# Designing a minibinder for a TPM domain-containing protein

The target is a TPM domain-containing protein from Meloidogyne javanica.

Target sequence: MMSVCKEDEERKLKGGGYTISVVVLEKMEISDELRRKYRKGTSLPAIFADALKNRLNRGRCNDDALIVLAINDSSLQTSTGGVISTKLTNEFVFNVSRNAQNFLIRGEFTKGLLYIIDEFAFRLGAKSTDWVDFFGANPQLDGLF

Starting minibinder: LPDKTKIVTYEVKDGKIKIKRKRRAKYIVAKPDKNGKLVIGITLYDENGNEIKPEEDEEEIEQ

Predicted structure:
Amino acid sequence: MMSVCKEDEERKLKGGGYTISVVVLEKMEISDELRRKYRKGTSLPAIFADALKNRLNRGRCNDDALIVLAINDSSLQTSTGGVISTKLTNEFVFNVSRNAQNFLIRGEFTKGLLYIIDEFAFRLGAKSTDWVDFFGANPQLDGLF
Amino acid sequence: LPDKTKIVTYEVKDGKIKIKRKRRAKYIVAKPDKNGKLVIGITLYDENGNEIKPEEDEEEIEQ
């Protein structure tokens, strides 16, 4: 890649960060035209997540991930940029998402999402004790969902 | 179900995770991009049914 992302280099030099976005919504509103176009074995939830990540544009240089939970669609999808996917690989994301399913099936969405966020953050270099302190000291996470 | 659509962005930096941005939206719609530049267009709508434009979406809560 000729244009090396400046933010990625600054992150390495200054301890810069990765971005994880979480979207919780009741239902994915996907037009009938898109549903018809992508019927051929293509995952609409994955396409929705990829498109939403690009719309939100929270990372600068493919250093972002987006977790989408659509409660009434029973859909959990993660989209990763190319830079962050060297750590949040497809296999890793699949395993973490699978492990979170027990929470989601029981309707424990906050616990399930915090589990995923903690696992992603740990893989990206965060310490689990910091996350525990953040969770216990920040009641606004309970209000997120 | 107005309060169920939430968007939170975290940053993982220096061995820590923190909340960087929060946003509420009423619903999010995916349809073909009307401008033809992208395959899929995503539009966020507020509680009044108004489009939330990308520049309005850059609100930050914490640094």

All structures and binding effects here are computed estimates that experiments would have to confirm.

## The binder's first strand and the loop after it

We begin by changing binder isoleucine 7 to aspartate and lysine 31 to tyrosine. All told, this mutant is predicted to bind much more weakly than the starting sequence, which remains the working design. Ile7 packs against target Val23 and Leu56, while Lys31 only grazes the target. The mutant has no reliable modelled placement, but putting a charge against nonpolar side chains is a plausible cause.

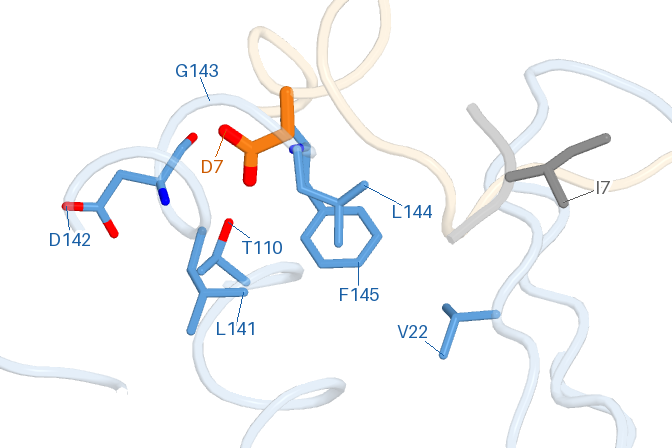
Isoleucine 7 to aspartate, overlaid on the earlier pose near target Val22, Leu144 and Phe145, with the old side chain gray, the new one orange and target residues blue. Throughout, dashed lines are the polar contacts of just the one model drawn; the discussion ignores those that don't recur across predictions.

With valine 12 to alanine and glycine 15 to methionine, interaction with the target is expected to be strongly disfavored. Binder Val12 pairs its backbone with target Tyr18 and packs on Ala121 and Leu124, and binder Gly15 makes a backbone hydrogen bond to target Lys127. The mutant's position is uncertain. Alanine may underfill its site, or the loop may need glycine's flexibility.

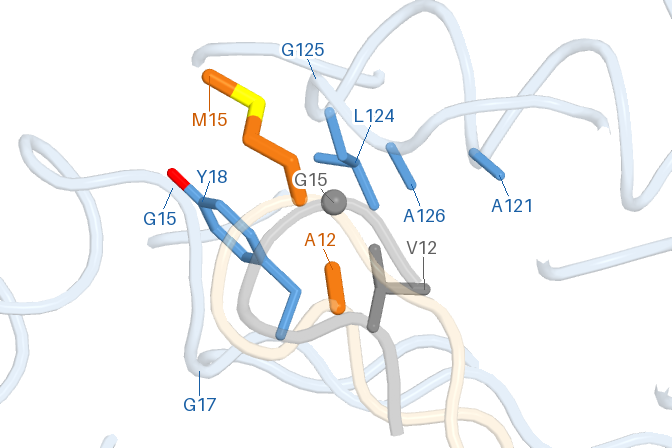
Valine 12 to alanine and glycine 15 to methionine, with target Tyr18, Ala121 and Leu124.

## The target's helices and the binder's third and fourth strands

Taken as a pair, isoleucine 7 to tyrosine and isoleucine 40 to phenylalanine appear in the model to disfavor binding heavily. Tyr7 keeps the old packing and adds a hydrogen bond to target Arg58, but binder Thr9 loses its own bond to that arginine. Phe40 retains target Ala51 and gains Phe48, giving up Leu34, Tyr38 and Ile47. Binder Ala30 also loses its backbone bond to target Ser31, so the rings may be displacing neighboring contacts.

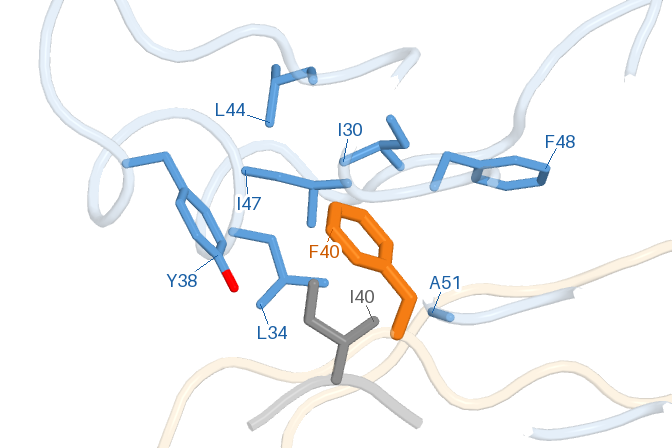
Isoleucine 40 to phenylalanine, among target Leu34, Tyr38, Ile47, Phe48 and Ala51.

Under lysine 4 to asparagine and proline 32 to glycine, predicted affinity goes down. Binder residue 4 is marginal to the interface in either form. Pro32, however, rests on target Glu33 and Leu34, whereas glycine merely brushes the surface. Losing the ring's packing and rigidity could explain the decline.

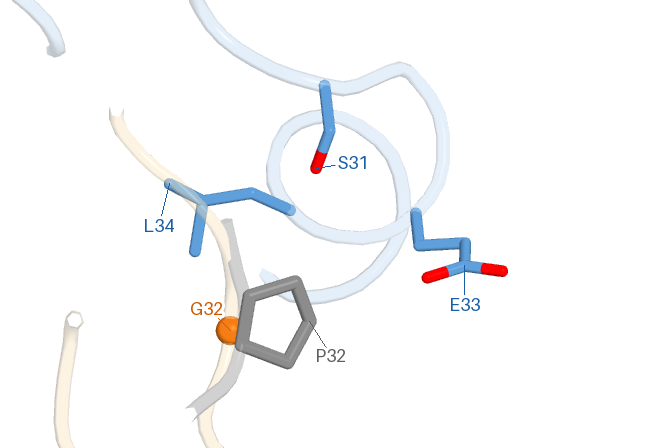
Proline 32 to glycine, beside target Ser31, Glu33 and Leu34.

A mutant changing aspartate 14 to serine and proline 32 to aspartate is set against the working design, and its computed binding is inferior. Binder residue 14 stays peripheral. Asp32 trades packing on target Glu33 and Leu34 for a salt bridge with Lys37, and binder Ala30 slips off target Ile30. Salt bridges compete with water, and this one may not repay the lost packing.

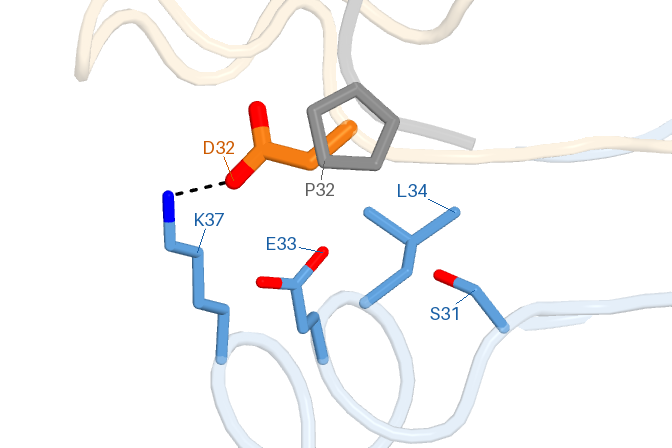
Proline 32 to aspartate, with target Glu33, Leu34 and Lys37.

## The paired strands

All told, a mutant with tyrosine 10 to serine, glutamate 11 to tyrosine and isoleucine 19 to tyrosine is predicted to bind far more weakly. Binder Tyr10 pairs its backbone with target Ile20 and lies against Val22, Ile117, Trp131 and Phe134. Binder Ile19 also touches that phenylalanine, while Glu11 contributes little contact. No dependable complex emerges, but a small, polar serine would probably leave this hydrophobic patch poorly covered.

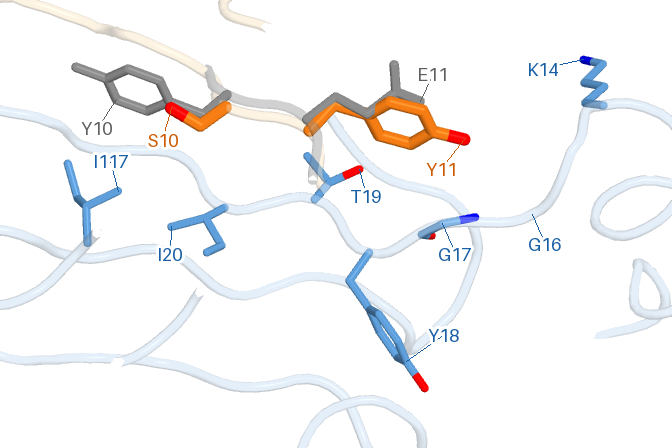
Tyrosine 10 to serine and glutamate 11 to tyrosine, near target Tyr18, Ile20 and Ile117.

With isoleucine 7 to alanine, valine 8 to glutamate and arginine 21 to lysine, the modelled interaction is strongly disfavored, and the binder cannot be placed with confidence. Alanine offers less surface to target Val23 and Leu56. Binder Val8 pairs with target Val22 through its backbone, and glutamate is less suited to a strand and to nonpolar surroundings. Lys21 preserves the positive charge that sat near target Arg58. The three effects cannot be separated.

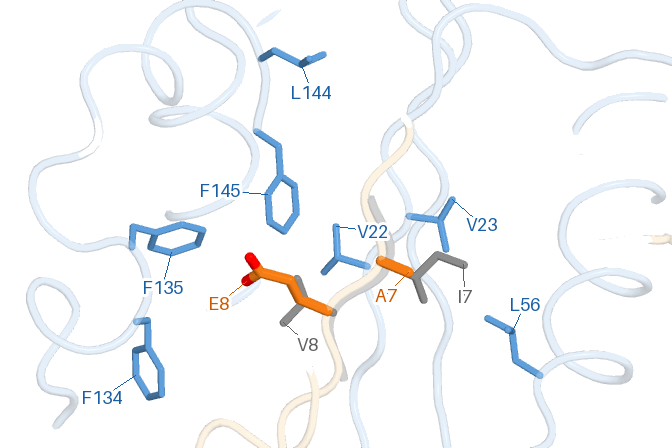
Isoleucine 7 to alanine and valine 8 to glutamate, near target Val22, Val23, Leu56 and Phe145.

Taken together, isoleucine 7 to tyrosine and tyrosine 10 to arginine appear to disfavor predicted binding severely, again without a trustworthy pose. Arginine would bring a charge to the patch around target Ile117, which is likely costly. Tyr7 has also featured in an earlier poor mutant, so it may share the blame.

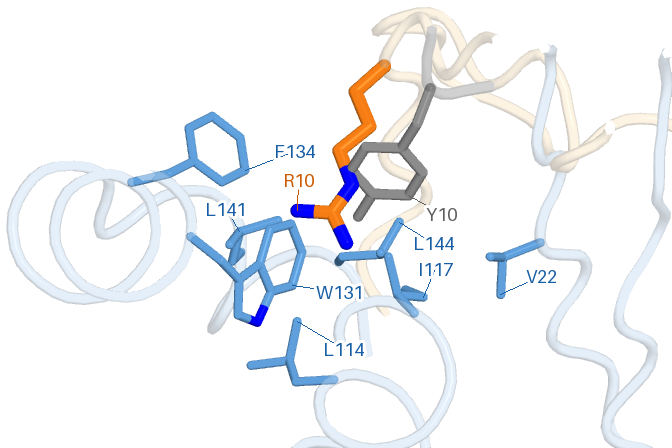
Tyrosine 10 to arginine, overlaid on the earlier pose among target Val22, Ile117, Trp131 and Phe134.

## The hydrophobic surfaces and their margins

Under valine 29 to lysine and isoleucine 42 to methionine, predicted affinity goes up sharply, and this mutant becomes the working design. Lys29 keeps valine's contact with target Glu29 and adds Ser31. The charges are complementary, although no salt bridge is modelled. Met42 leaves target Phe48 and Ala51, stays on Leu52 and Arg55, and reaches Leu56.

The neighbors rearrange too: binder Ile40 shifts onto target Phe48, and binder Leu38 takes over its contacts with target Leu34 and Ile47. Flexible methionine may let this strand settle better against the helices, but neither change is tested alone.

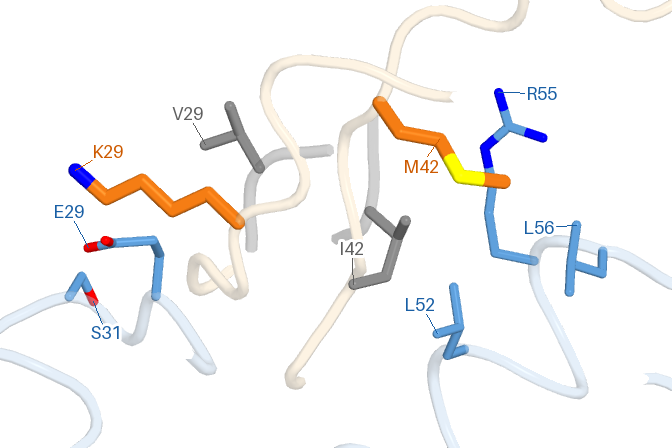
Isoleucine 42 to methionine and valine 29 to lysine, with the old binder overlaid on the new pose, near target Glu29, Ser31, Leu52, Arg55 and Leu56.

Next, alanine 30 to lysine with lysine 31 to arginine is set against this working design, and its computed binding is far inferior. Binder Ala30 makes backbone hydrogen bonds to target Glu29 and Ser31 and tucks against Ile30 and Phe48. Lys30 holds no stable contact, while residue 31 remains marginal. The site probably has little room for a long, charged side chain.

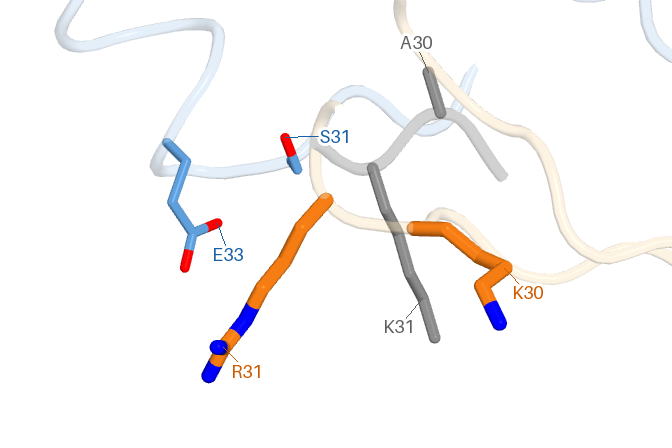
Alanine 30 to lysine and lysine 31 to arginine, with the old binder overlaid on the new pose, beside target Ser31 and Glu33.

All told, the mutant with tyrosine 10 to leucine, isoleucine 28 to valine and leucine 38 to valine is predicted to bind more strongly, and all three changes enter the working design. Leu10 keeps the backbone bond to target Ile20 and packs on Ile20 and Ile117, releasing Val22 and Phe134. Val28 makes only light contact. Binder Val38 adds target Tyr38 and Ala51 to its contacts with Leu34 and Ile47, and binder Glu58 gains a hydrogen bond to target Asn57. Smaller hydrophobic residues may allow a closer fit, though no single change can claim the gain.

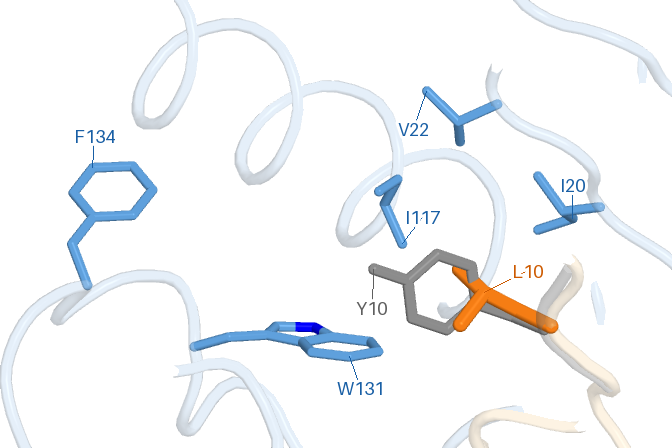
Tyrosine 10 to leucine, among target Ile20, Val22, Ile117, Trp131 and Phe134.

With lysine 6 to arginine and leucine 10 to isoleucine, the interaction is expected to be essentially unaffected, so the working design stands. Both binder residues keep their backbone pairing. Arg6 moves a hydrogen bond from the backbone of target Gly143 to that of Phe145, and Ile10 still packs on target Ile117. These conservative changes seem tolerated, even though binder Glu58 loses its bond to target Asn57.

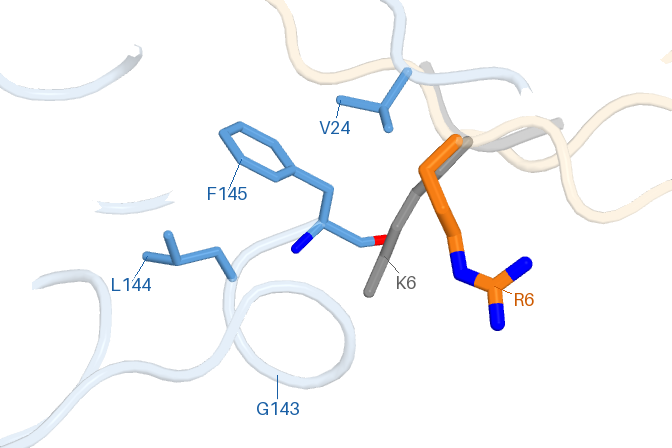
Lysine 6 to arginine, with target Val24, Gly143, Leu144 and Phe145.

## The binder's helix and loops

Taken as a set, arginine 23 to lysine, proline 54 to valine and glutamate 58 to arginine appear to disfavor binding in the model. Lys23 has only slight contact with target Arg58. Val54 packs on target Arg55, but binder Met42 loses its packing there. The new arginine touches target Asn57 without glutamate's hydrogen bond, and its positive charge may be unwelcome near the target's arginines.

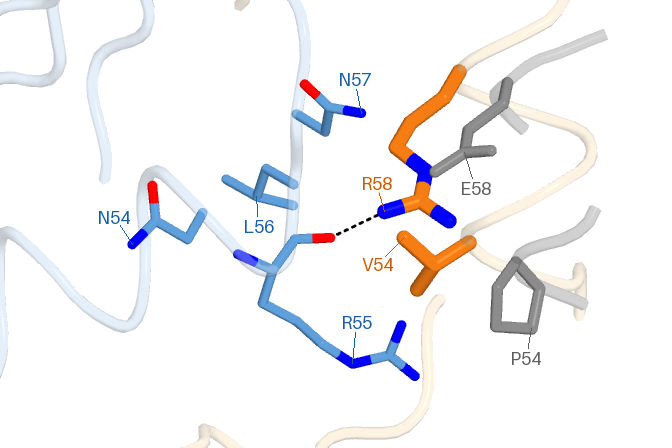
Glutamate 58 to arginine and proline 54 to valine, beside target Arg55, Leu56 and Asn57.

Under proline 32 to leucine and glutamate 59 to valine, predicted affinity goes down steeply. Leu32 keeps target Leu34 but loses Glu33. Val59 just grazes target Arg58, where the glutamate had no lasting contact, and the bond from binder Glu58 to target Asn57 disappears. These modest differences do not readily explain so large a drop.

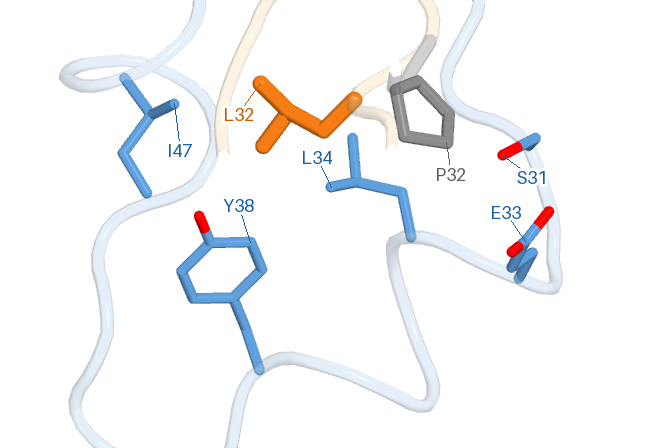
Proline 32 to leucine, near target Glu33, Leu34, Tyr38 and Ile47.

When tyrosine 27 to histidine with proline 32 to leucine is set against the working design, its computed binding is about the same, and neither change is kept. Binder residue 27 has no persistent target contact in either form. This time Leu32 holds target Glu33 and Leu34 and also reaches Lys37, so leucine can apparently stand in for proline in some settings.

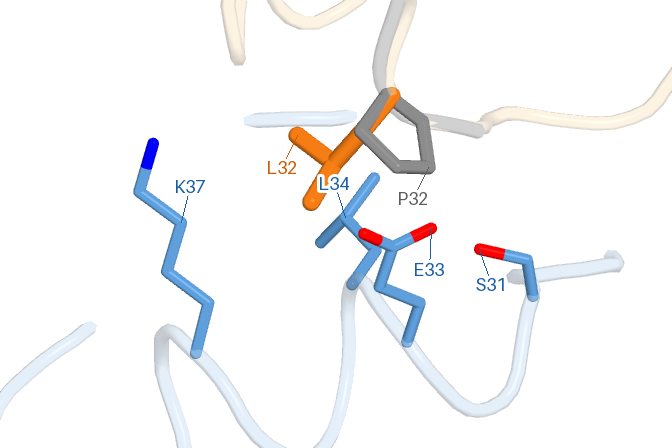
Proline 32 to leucine, with target Ser31, Glu33, Leu34 and Lys37.

All told, combining aspartate 3 to proline with proline 32 to leucine gives much weaker predicted binding. Pro3 gains packing on target Glu26, while Leu32 retains only Leu34. The binder's helix loses both the Asp57 salt bridge to target Arg58 and the Glu58 bond to target Asn57. Across the Leu32 mutants, the outcome seems to depend on the accompanying change, for reasons the contacts leave unclear.

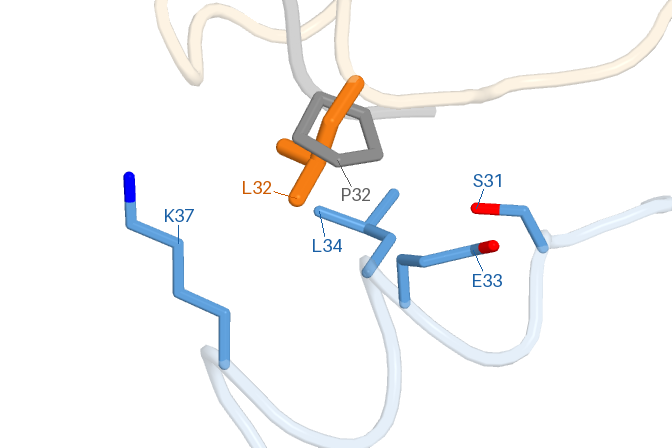
Proline 32 to leucine, beside target Glu33, Leu34 and Lys37.

With glycine 15 to threonine, methionine 42 to glutamine and aspartate 57 to tyrosine, interaction is predicted to be strongly disfavored, and no credible placement is found. Threonine could strain the loop that bonds to target Lys127. Glutamine puts a polar group where methionine meets target Leu52 and Leu56, and tyrosine cannot form the salt bridge to target Arg58. Any of these could contribute.

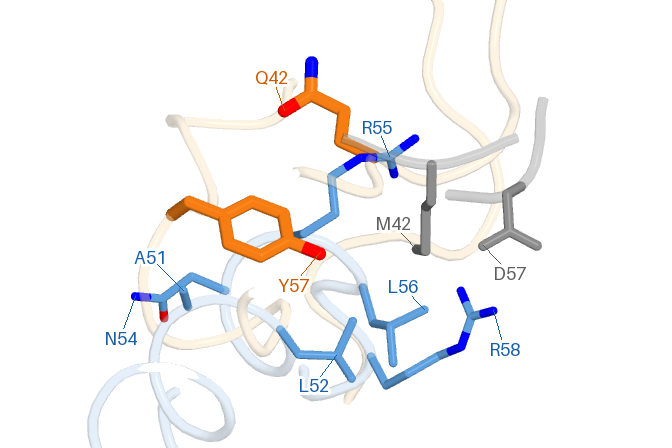
Methionine 42 to glutamine and aspartate 57 to tyrosine, overlaid on the earlier pose near target Leu52, Arg55, Leu56 and Arg58.

## What the target wants

The best design carries Leu10, Val28, Lys29, Val38 and Met42. It has a confidently modelled interface and is predicted to bind far better than the starting sequence.

Final sequence: LPDKTKIVTLEVKDGKIKIKRKRRAKYVKAKPDKNGKVVIGMTLYDENGNEIKPEEDEEEIEQ

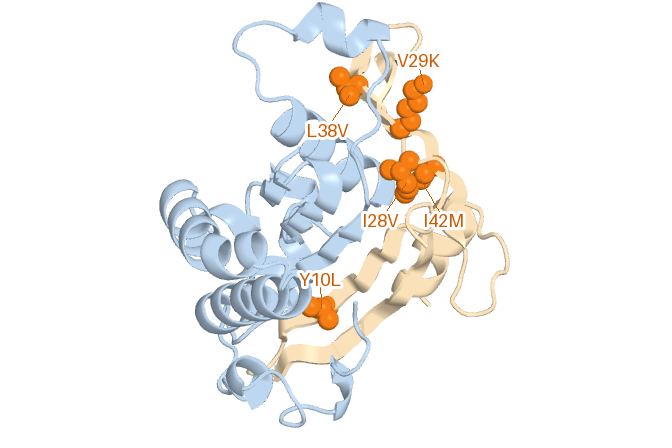
The final complex, with the target pale blue, the binder pale orange and side chains that differ from the start as orange spheres.

The predictions favor a strand whose backbone pairs binder residues 6, 8, 10 and 12 with target Val24, Val22, Ile20 and Tyr18. Along it they favor Ile7, Val8, Val12 and a branched hydrophobic residue at 10, with lysine or arginine at 6 and glycine in the loop at 15.

Against the target's helices, they favor a small Ala30 beside Lys29, Pro32 on target Leu34, and nonpolar Val38, Ile40 and Met42 covering the surface from target Leu34 to Leu56. Acidic residues in the binder's helix appear to suit the region around target Asn57 and Arg58.

Since every mutant combines changes, the cautions are inferences. The predictions argue against charged or small polar residues at the hydrophobic sites, aromatic rings at binder positions 7 and 40, a long side chain at 30, and giving up packing at 32 for a salt bridge.